Q: The target is a bacterial BcpO-related WXXGXW repeat protein: MNPKRLHTALAGALLSLTLLSPAAEAARVVVKIGPPAARVEVRAGAPSPRHVWVGGYWRWDGRAHVWVAGGWQLPPRHRAVWVEGHWKKVRGGWTWVPGHWR

The starting binder is a nanobody, numbered sequentially along its chain: QVQLVESGGGLVQAGDSLRLSCAASGRTFRIGLMAWFRQAPGKEREFVAAILRSDGSTYYADSVRGRFTISKDNAKNTVNLRMNSLKSEDTAIYYCAAVEIGTTVDVYDPGDYDYWGQGTQVTVSS

In silico complex, binder last:
């Protein structure tokens, strides 16, 4: 599978198709195949002191884990801290916990 | 375009410490990751430790975690490996290696490294 084209077009999450009530939670996606070892992104230093490295990660595209490259980003607020995403081992496999600004 | 020269190898006894140094010269601004590998007789070259020059993030093989420390001095274009609690299993030729900025690598795979030094022998007697 070539990671260049098809992976950027795919919706990565599979939602369980239940009829949602106002109180219902969205179904989480559990992937049976764990992520490969994280890759190391060999990068230059930040373009400015305010830039934060948002690391790359393995994304499940429904068929395989594909590498999503990281990048330097400016935080949305001057006090924002990037919390990296990670794959979490759960019952039945693995689930992706997305990164976020806090 | 980039040359890597290791130093600091030698003969030591088990339990001793040793410090290796790798000096980079040439177009060093291209280098973003520096690493140590080692090769014991009859074995394949194996990863030891690496450090990113951009932010100092470090990576270690499980067999050396807690005993070895990689560090950098960007002003001198050097990377050091402090090896504590040496064992006979640490006997090997130690190689410095480097990767250019702009790539994404499996840090454990010697095939992903762009530049290599000639190596320095470390021998740990029991």
């Amino acid at each position: 599978m070539n990671p260049k084209r098809l992976h950027t077009a795919l919706a990565g999450a599979l939602l369980s198709l239940t009829l949602l009530s106002p109180a219902a939670e969205a179904a989480r996606v559990v992937v049976k195949i764990g992520p490969p070892a994280a890759r190391v992104e060999v990068r230059a230093g930040a373009p400015s002191p305010r830039h934060v490295w948002v690391g790359g990660y393995w994304r499940w595209d429904g068929r395989a884990h594909v590498w999503v490259a990281g990048g330097w980003q400016l935080p949305p607020r001057h006090r924002a801290v990037w919390v990296e995403g990670h794959w979490k081992k759960v019952r039945g496999g693995w689930t992706w916990v997305p990164g976020h600004w806090r | 375009q980039v040359q890597l020269v290791e130093s600091g190898g030698g003969l030591v006894q088990a339990g001793d410490s040793l410090r290796l140094s790798c000096a980079a010269s040439g177009r060093t601004f291209r280098i973003g990751l520096m690493a140590w590998f080692r090769q014991a007789p009859g074995k394949e070259r194996e990863f030891v430790a690496a450090i990113l020059r951009s932010d100092g993030s470090t990576y270690y093989a499980d067999s050396v975690r807690g005993r070895f420390t990689i560090s950098k001095d960007n002003a001198k274009n050097t990377v050091n490996l402090r090896m504590n609690s040496l064992k006979s299993e640490d006997t090997a030729i130690y190689y410095c290696a480097a990767v250019e900025i702009g790539t994404t690598v499996d840090v454990y795979d010697p095939g992903d490294y762009d530049y290599w030094g000639q190596g320095t022998q470390v021998t740990v007697s029991s």

A: All structures and effects on binding here are computed predictions, not measurements.

Q: The first step changes Gly102 to Ala and Thr103 to Gly in the binder's CDR3. Both originals form backbone hydrogen bonds with target Val42. What happens?

A: The predicted effect is negative. Both bonds survive, so the contacts don't explain it, and the starting design stays.

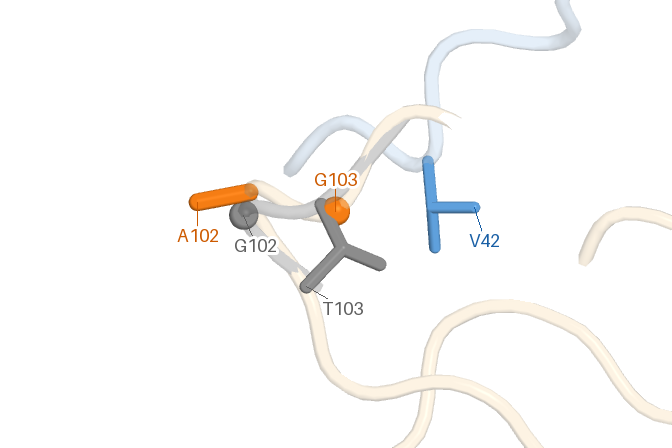
Gly102 to Ala and Thr103 to Gly near Val42, with old side chains gray, new ones orange and target residues blue. These views use one predicted model apiece and draw its polar contacts as dashes; the text follows the consensus of the predictions, so the two can differ.

Q: What about Ser54 to Asp and Tyr59 to Ser in CDR2? Ser54 rests against target Arg43, and Tyr59 against target Val40.

A: The modelled interface deteriorates. Asp54 gains a salt bridge to Arg43, but Ser59 has no steady contact and the binder shifts. Losing the ring's packing may outweigh the new charge pair.

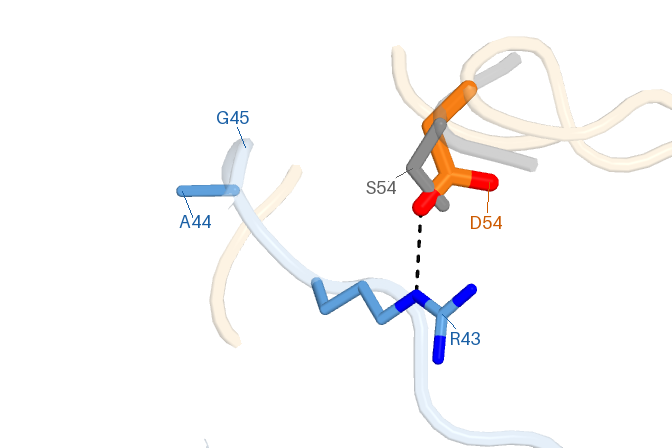
Ser54 to Asp beside target Arg43, Ala44 and Gly45.

Q: Next come Asp55 to Ser and Asp106 to Leu. Asp55 forms a salt bridge with target Arg43, while Asp106, in CDR3, grazes target Arg39.

A: The pair is predicted to diminish binding, and no reliable pose emerges. Removing two negative charges near arginines plausibly costs attraction.

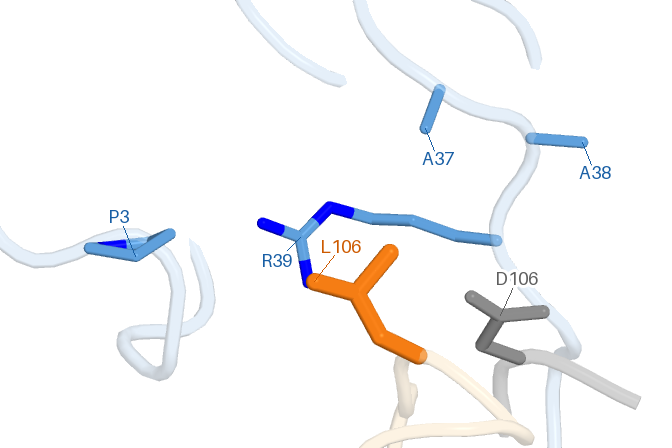
Asp106 to Leu near target Ala37, Ala38 and Arg39.

Q: And Gly32 to Lys in CDR1 with Glu100 to Ile in CDR3? Both originals only brush target Val42.

A: This is expected to be a much weaker binder, with no dependable placement. Added positive charge may suit this arginine-rich target poorly, though either replacement could be responsible.

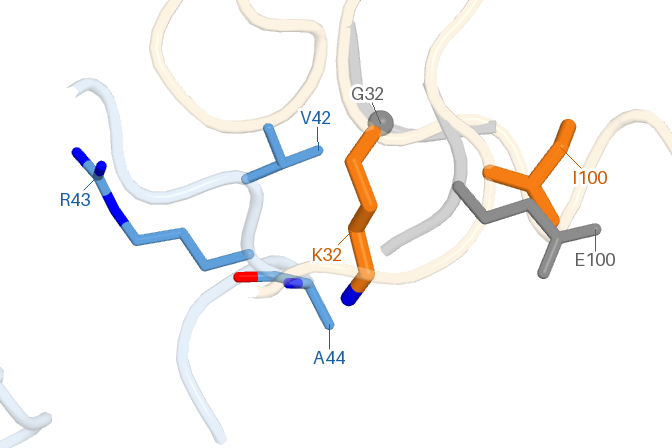
Gly32 to Lys and Glu100 to Ile, laid onto the earlier pose near target Val42, Arg43 and Ala44.

Q: Suppose we change Glu100 to Ala and Gly102 to Asn, giving up a faint contact with target Val42 and the glycine that bonds to its backbone?

A: The predicted effect is strongly negative, and the pose is uncertain. Glycine may allow a backbone shape that other residues adopt less easily.

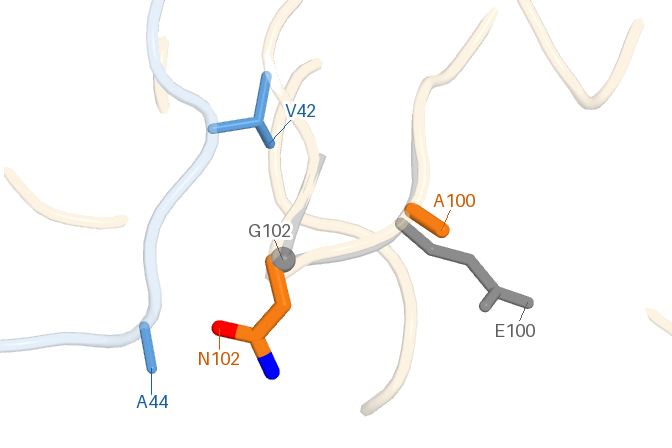
Glu100 to Ala and Gly102 to Asn near target Val42 and Ala44.

Q: How about Leu33 to Phe in CDR1, with Asp106 to Tyr and Val107 to Pro? Leu33 lies against target Val42, Asp106 skims target Arg39, and Val107 meets target Val40.

A: The modelled interface improves, making this the best design so far. Phe33 reaches both valines, and Pro107 keeps the Val40 contact. Tyr106 covers target Ala37, Ala38 and Arg39 and hydrogen-bonds to Ala37's backbone. Binder Thr104 also gains a hydrogen bond to Arg39. The rings probably bury more surface, but the three replacements share the credit.

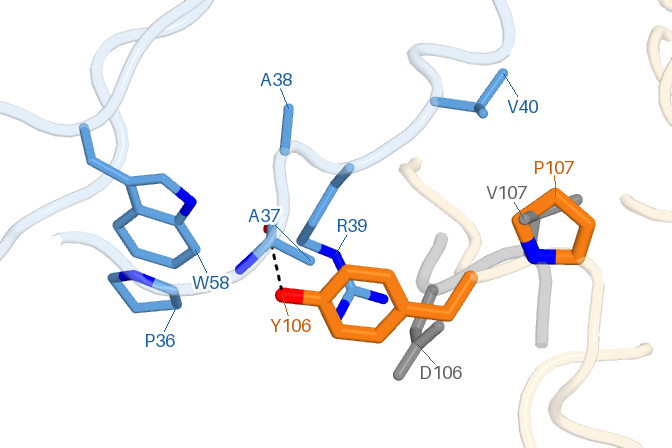
Asp106 to Tyr and Val107 to Pro beside target Pro36 through Val40 and Trp58.

Q: From there, what do Ile101 to Leu and Thr104 to Ser do? Ile101 touches target Arg43 and Ala44, while Thr104 bonds to target Arg39 and leans on target Glu41.

A: They are predicted to be beneficial, and both carry forward. Leu101 extends to target Val42. Ser104 keeps threonine's contacts and adds a backbone hydrogen bond to Arg39, perhaps because its smaller side chain lets the chains approach.

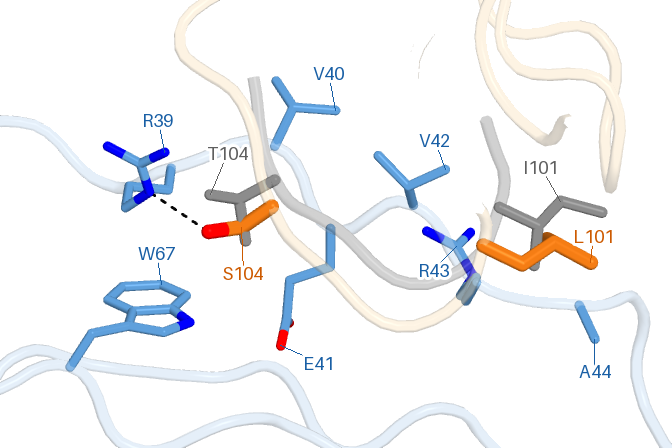
Ile101 to Leu and Thr104 to Ser along target Arg39 through Ala44, with Trp67.

Q: Now Leu52 to Ala and Asp55 to Ala, in CDR2. Leu52 lightly touches target Glu41 through Arg43, and Asp55 pairs with Arg43.

A: The predicted effect is heavily negative, with no trustworthy pose. As with serine earlier, alanine at 55 cannot form the salt bridge, which likely contributes.

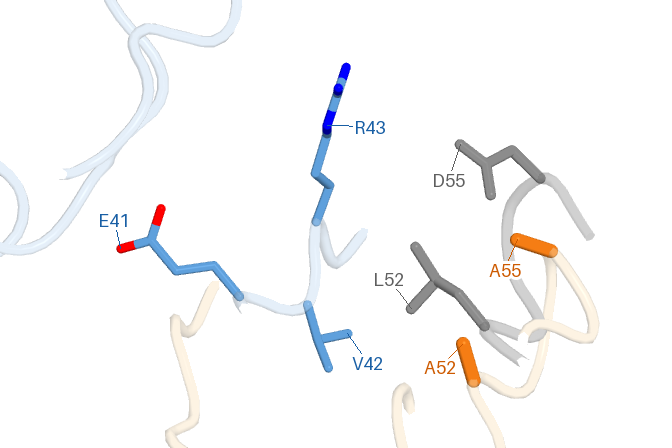
Leu52 to Ala and Asp55 to Ala near target Glu41, Val42 and Arg43.

Q: What of Leu52 to Tyr with Gly102 to Leu? Leu52 has those same light contacts, and Gly102 bonds to target Val42's backbone.

A: Binding is predicted to diminish sharply, and the binder finds no settled position. Bulk at either site may obstruct the backbone pairing.

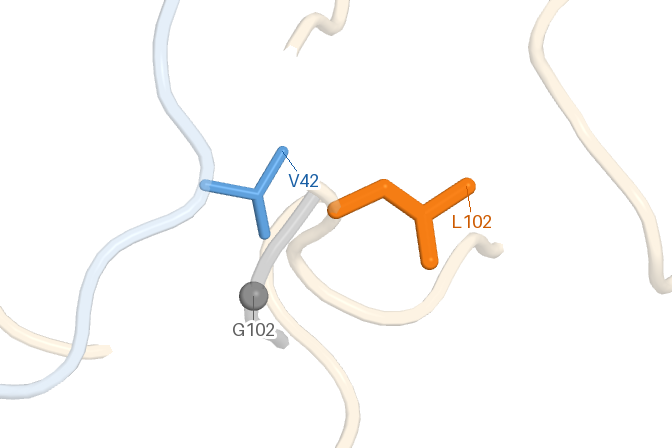
Gly102 to Leu, laid onto the earlier pose beside target Val42.

Q: This step returns Leu101 to Ile and changes Asp112 to Ser in CDR3. Leu101 spans target Val42 through Ala44, and Asp112 forms a salt bridge with target Arg39.

A: The modelled interface deteriorates greatly. Ile101 misses Val42, Ser112 makes no lasting contact, and binder Ser54 loses a hydrogen bond to target Arg43. Since earlier designs accommodated isoleucine, the lost charge seems the likelier cause.

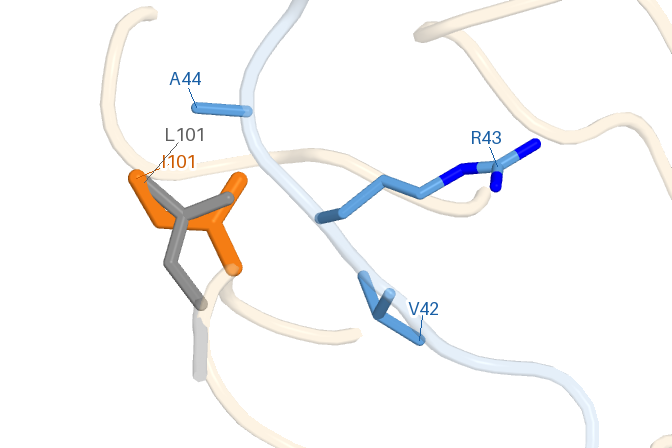
Leu101 to Ile beside target Val42, Arg43 and Ala44.

Q: And Glu100 to Phe with Tyr108 to His, both in CDR3? Glu100 grazes target Val42, while Tyr108 has no steady contact.

A: This is expected to be a stronger binder and becomes the best design so far. Phe100 only brushes target Arg5 and Val42, His108 stays clear of the target, and binder Leu101 loses some packing. These contacts don't account for the gain.

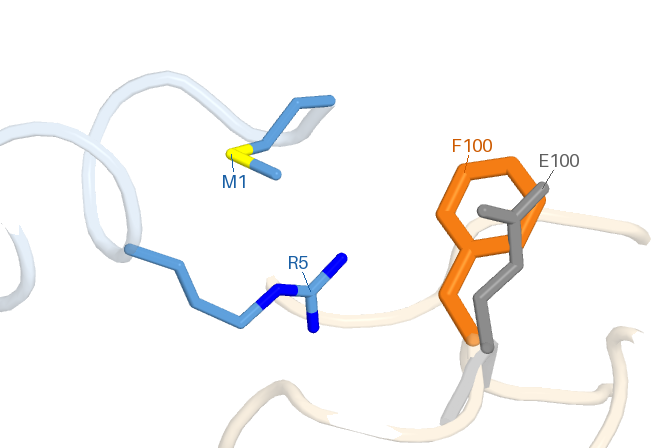
Glu100 to Phe near target Met1 and Arg5, with the old binder laid onto the new pose.

Q: Consider Val105 to Trp, Tyr106 to Trp and Pro107 to Trp. Val105 bonds to target Val40's backbone and touches Val40 and Val42. Tyr106 bonds to target Ala37 and covers Arg39, and Pro107 rests on Val40.

A: The set is predicted to be highly deleterious, leaving no credible pose. Three adjacent tryptophans probably overcrowd a closely fitted stretch.

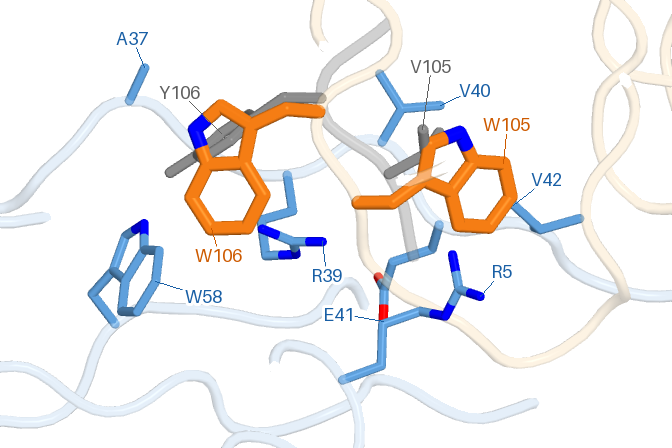
Val105 to Trp and Tyr106 to Trp, laid onto the earlier pose near target Ala37, Arg39, Val40 and Val42.

Q: What about Gly32 to Ile, Leu52 to Ile and Thr103 to Met? Gly32 skims target Val42, Leu52 now packs against it, and Thr103 hydrogen-bonds to its backbone and to target Arg5.

A: A much weaker binder is expected, with its placement unresolved. Methionine lacks threonine's hydroxyl, and the branched isoleucines may fit poorly, but their effects can't be separated.

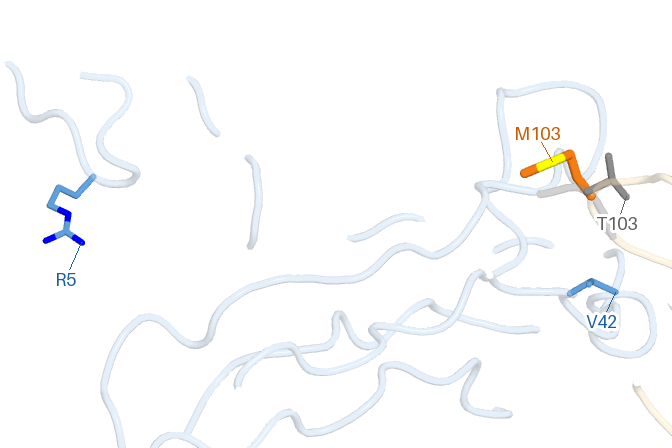
Thr103 to Met near target Arg5 and Val42.

Q: How do Phe33 to Trp and Phe100 to Tyr fare? Phe33 sits on target Val42, and Phe100 brushes that valine and target Arg5.

A: The predicted effect is strongly negative. The binder adopts a different pose, with Trp33 on target Ala46, Ser48 and Pro49, and Tyr100 grazing target Arg79. The larger, more polar side chains may not fit around Val42.

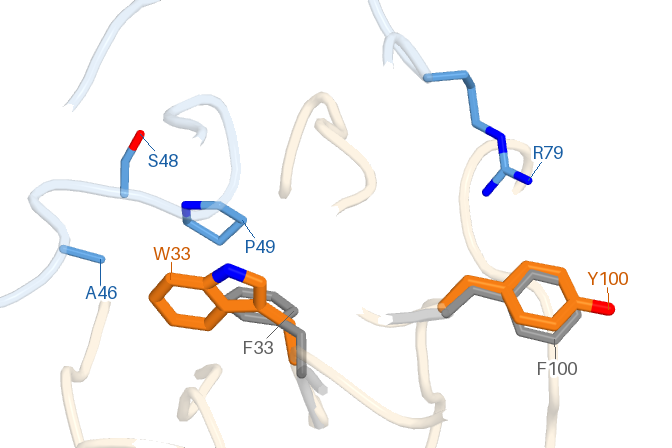
Phe33 to Trp and Phe100 to Tyr near target Ala46, Ser48, Pro49 and Arg79, with the old binder laid onto the new pose.

Q: Then Thr103 to Lys and Ser104 to Leu? Thr103 hydrogen-bonds to target Arg5 and Val42, and Ser104 to target Arg39.

A: The modelled interface deteriorates badly. Lys103 retains the Val42 bond but loses Arg5, possibly through charge repulsion. Leu104 lies against target Arg39, Glu41 and Trp67 without hydrogen bonds, and binder Asp112 loses its salt bridge. Packing apparently cannot replace these polar links.

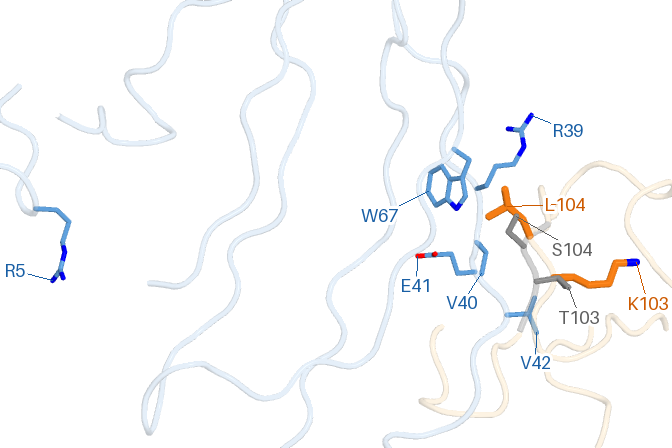
Thr103 to Lys and Ser104 to Leu near target Arg5, Arg39 through Val42, and Trp67.

Q: Take Ser54 to Gln, Val105 to Tyr and Asp112 to Ser. Ser54 bonds to target Arg43's backbone, Val105 nestles against target Val40 and Val42, and Asp112 links to target Arg5 and Arg39.

A: They are predicted to diminish binding severely, and no convincing pose remains. Crowding at 105 and the missing charge at 112 are both plausible causes.

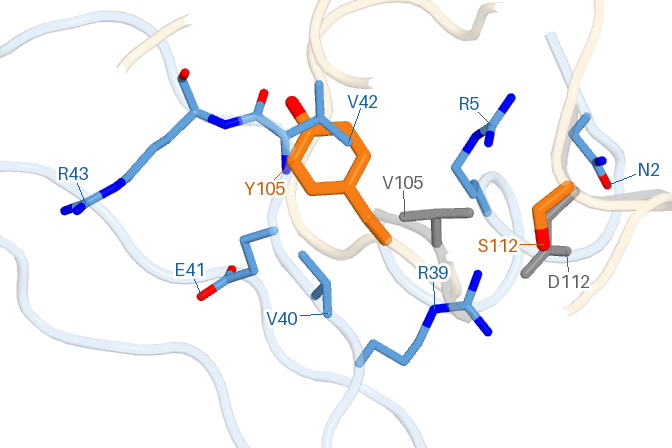
Val105 to Tyr and Asp112 to Ser, laid onto the earlier pose near target Asn2, Arg5 and Arg39 through Arg43.

Q: What happens with Ser54 to Val and Leu101 to Asp? Both originals touch target Ala44, and Ser54 also bonds to target Arg43.

A: The pair is predicted to be neutral, so the best design so far stays. Val54 trades the hydrogen bond for packing against Arg43, while Asp101 touches target Val42 and Ala44. Both positions may be tolerant, or their effects may cancel.

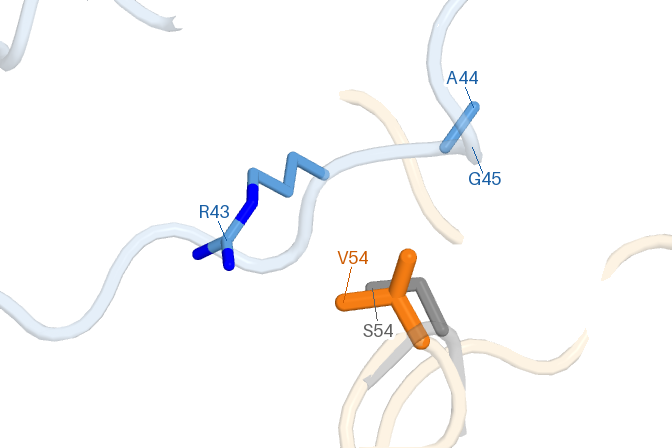
Ser54 to Val beside target Arg43, Ala44 and Gly45.

Q: And Leu101 to Pro, Ser104 to Thr and Tyr106 to Asp? Leu101 meets target Ala44, Ser104 bonds to target Arg39, and Tyr106 bonds to target Ala37 while covering Arg39.

A: The predicted effect is very negative. Pro101 and Asp106 make only glancing contacts, Thr104 touches target Arg39 and Trp67 without hydrogen bonds, and binder Ser54 and Asp55 lose their links to target Arg43. Undoing earlier replacements probably contributes, and proline may distort the loop.

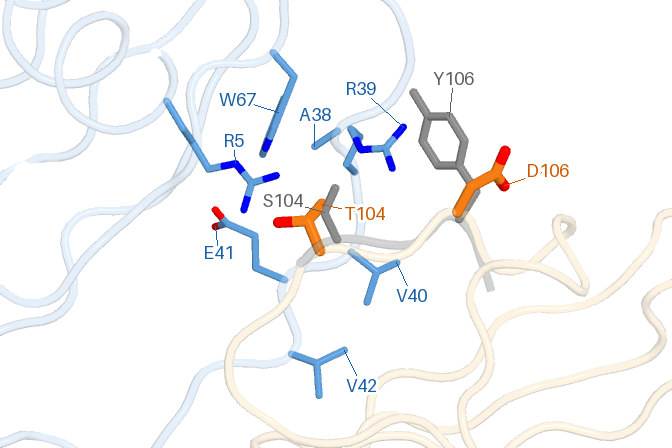
Ser104 to Thr and Tyr106 to Asp near target Arg5, Ala38 through Val42, and Trp67.

Q: Which design is best overall?

A: The one carrying Leu33 to Phe, Glu100 to Phe, Ile101 to Leu, Thr104 to Ser, Asp106 to Tyr, Val107 to Pro and Tyr108 to His. Its interface is confidently modelled, and it is expected to be a far stronger binder than the start.

Its sequence is: QVQLVESGGGLVQAGDSLRLSCAASGRTFRIGFMAWFRQAPGKEREFVAAILRSDGSTYYADSVRGRFTISKDNAKNTVNLRMNSLKSEDTAIYYCAAVFLGTSVYPHDPGDYDYWGQGTQVTVSS

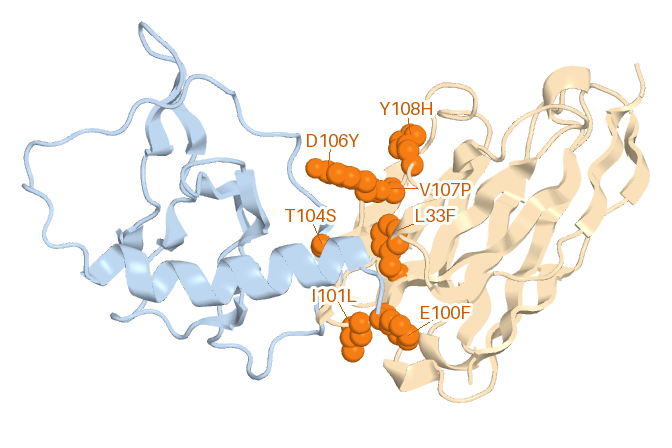
The final complex, with the target pale blue, the binder pale orange and the replaced side chains as orange spheres.

Q: What does this target want from a binder?

A: The predictions favor a CDR3 that pairs with the target's Val40 to Val42 strand through the backbones of Gly102, Thr103 and Val105. The binder's Phe33, Leu52, Tyr59, Val99, Val105 and Pro107 supply hydrophobic packing around those two target valines.

Small hydroxyl side chains suit binder positions 103 and 104, near target Arg5 and Arg39, and tyrosine suits 106, over target Ala37. Aspartates meet the target's positive charges: binder Asp55 pairs with Arg43, Asp109 with Lys4, Asp112 with Arg39 and Asp114 with Arg5.

Because the replacements come in groups, individual roles remain inferences. Still, the predictions argue against replacing Gly102, removing Asp55 or Asp112, adding lysine near the interface, or putting larger rings at 33 and 105.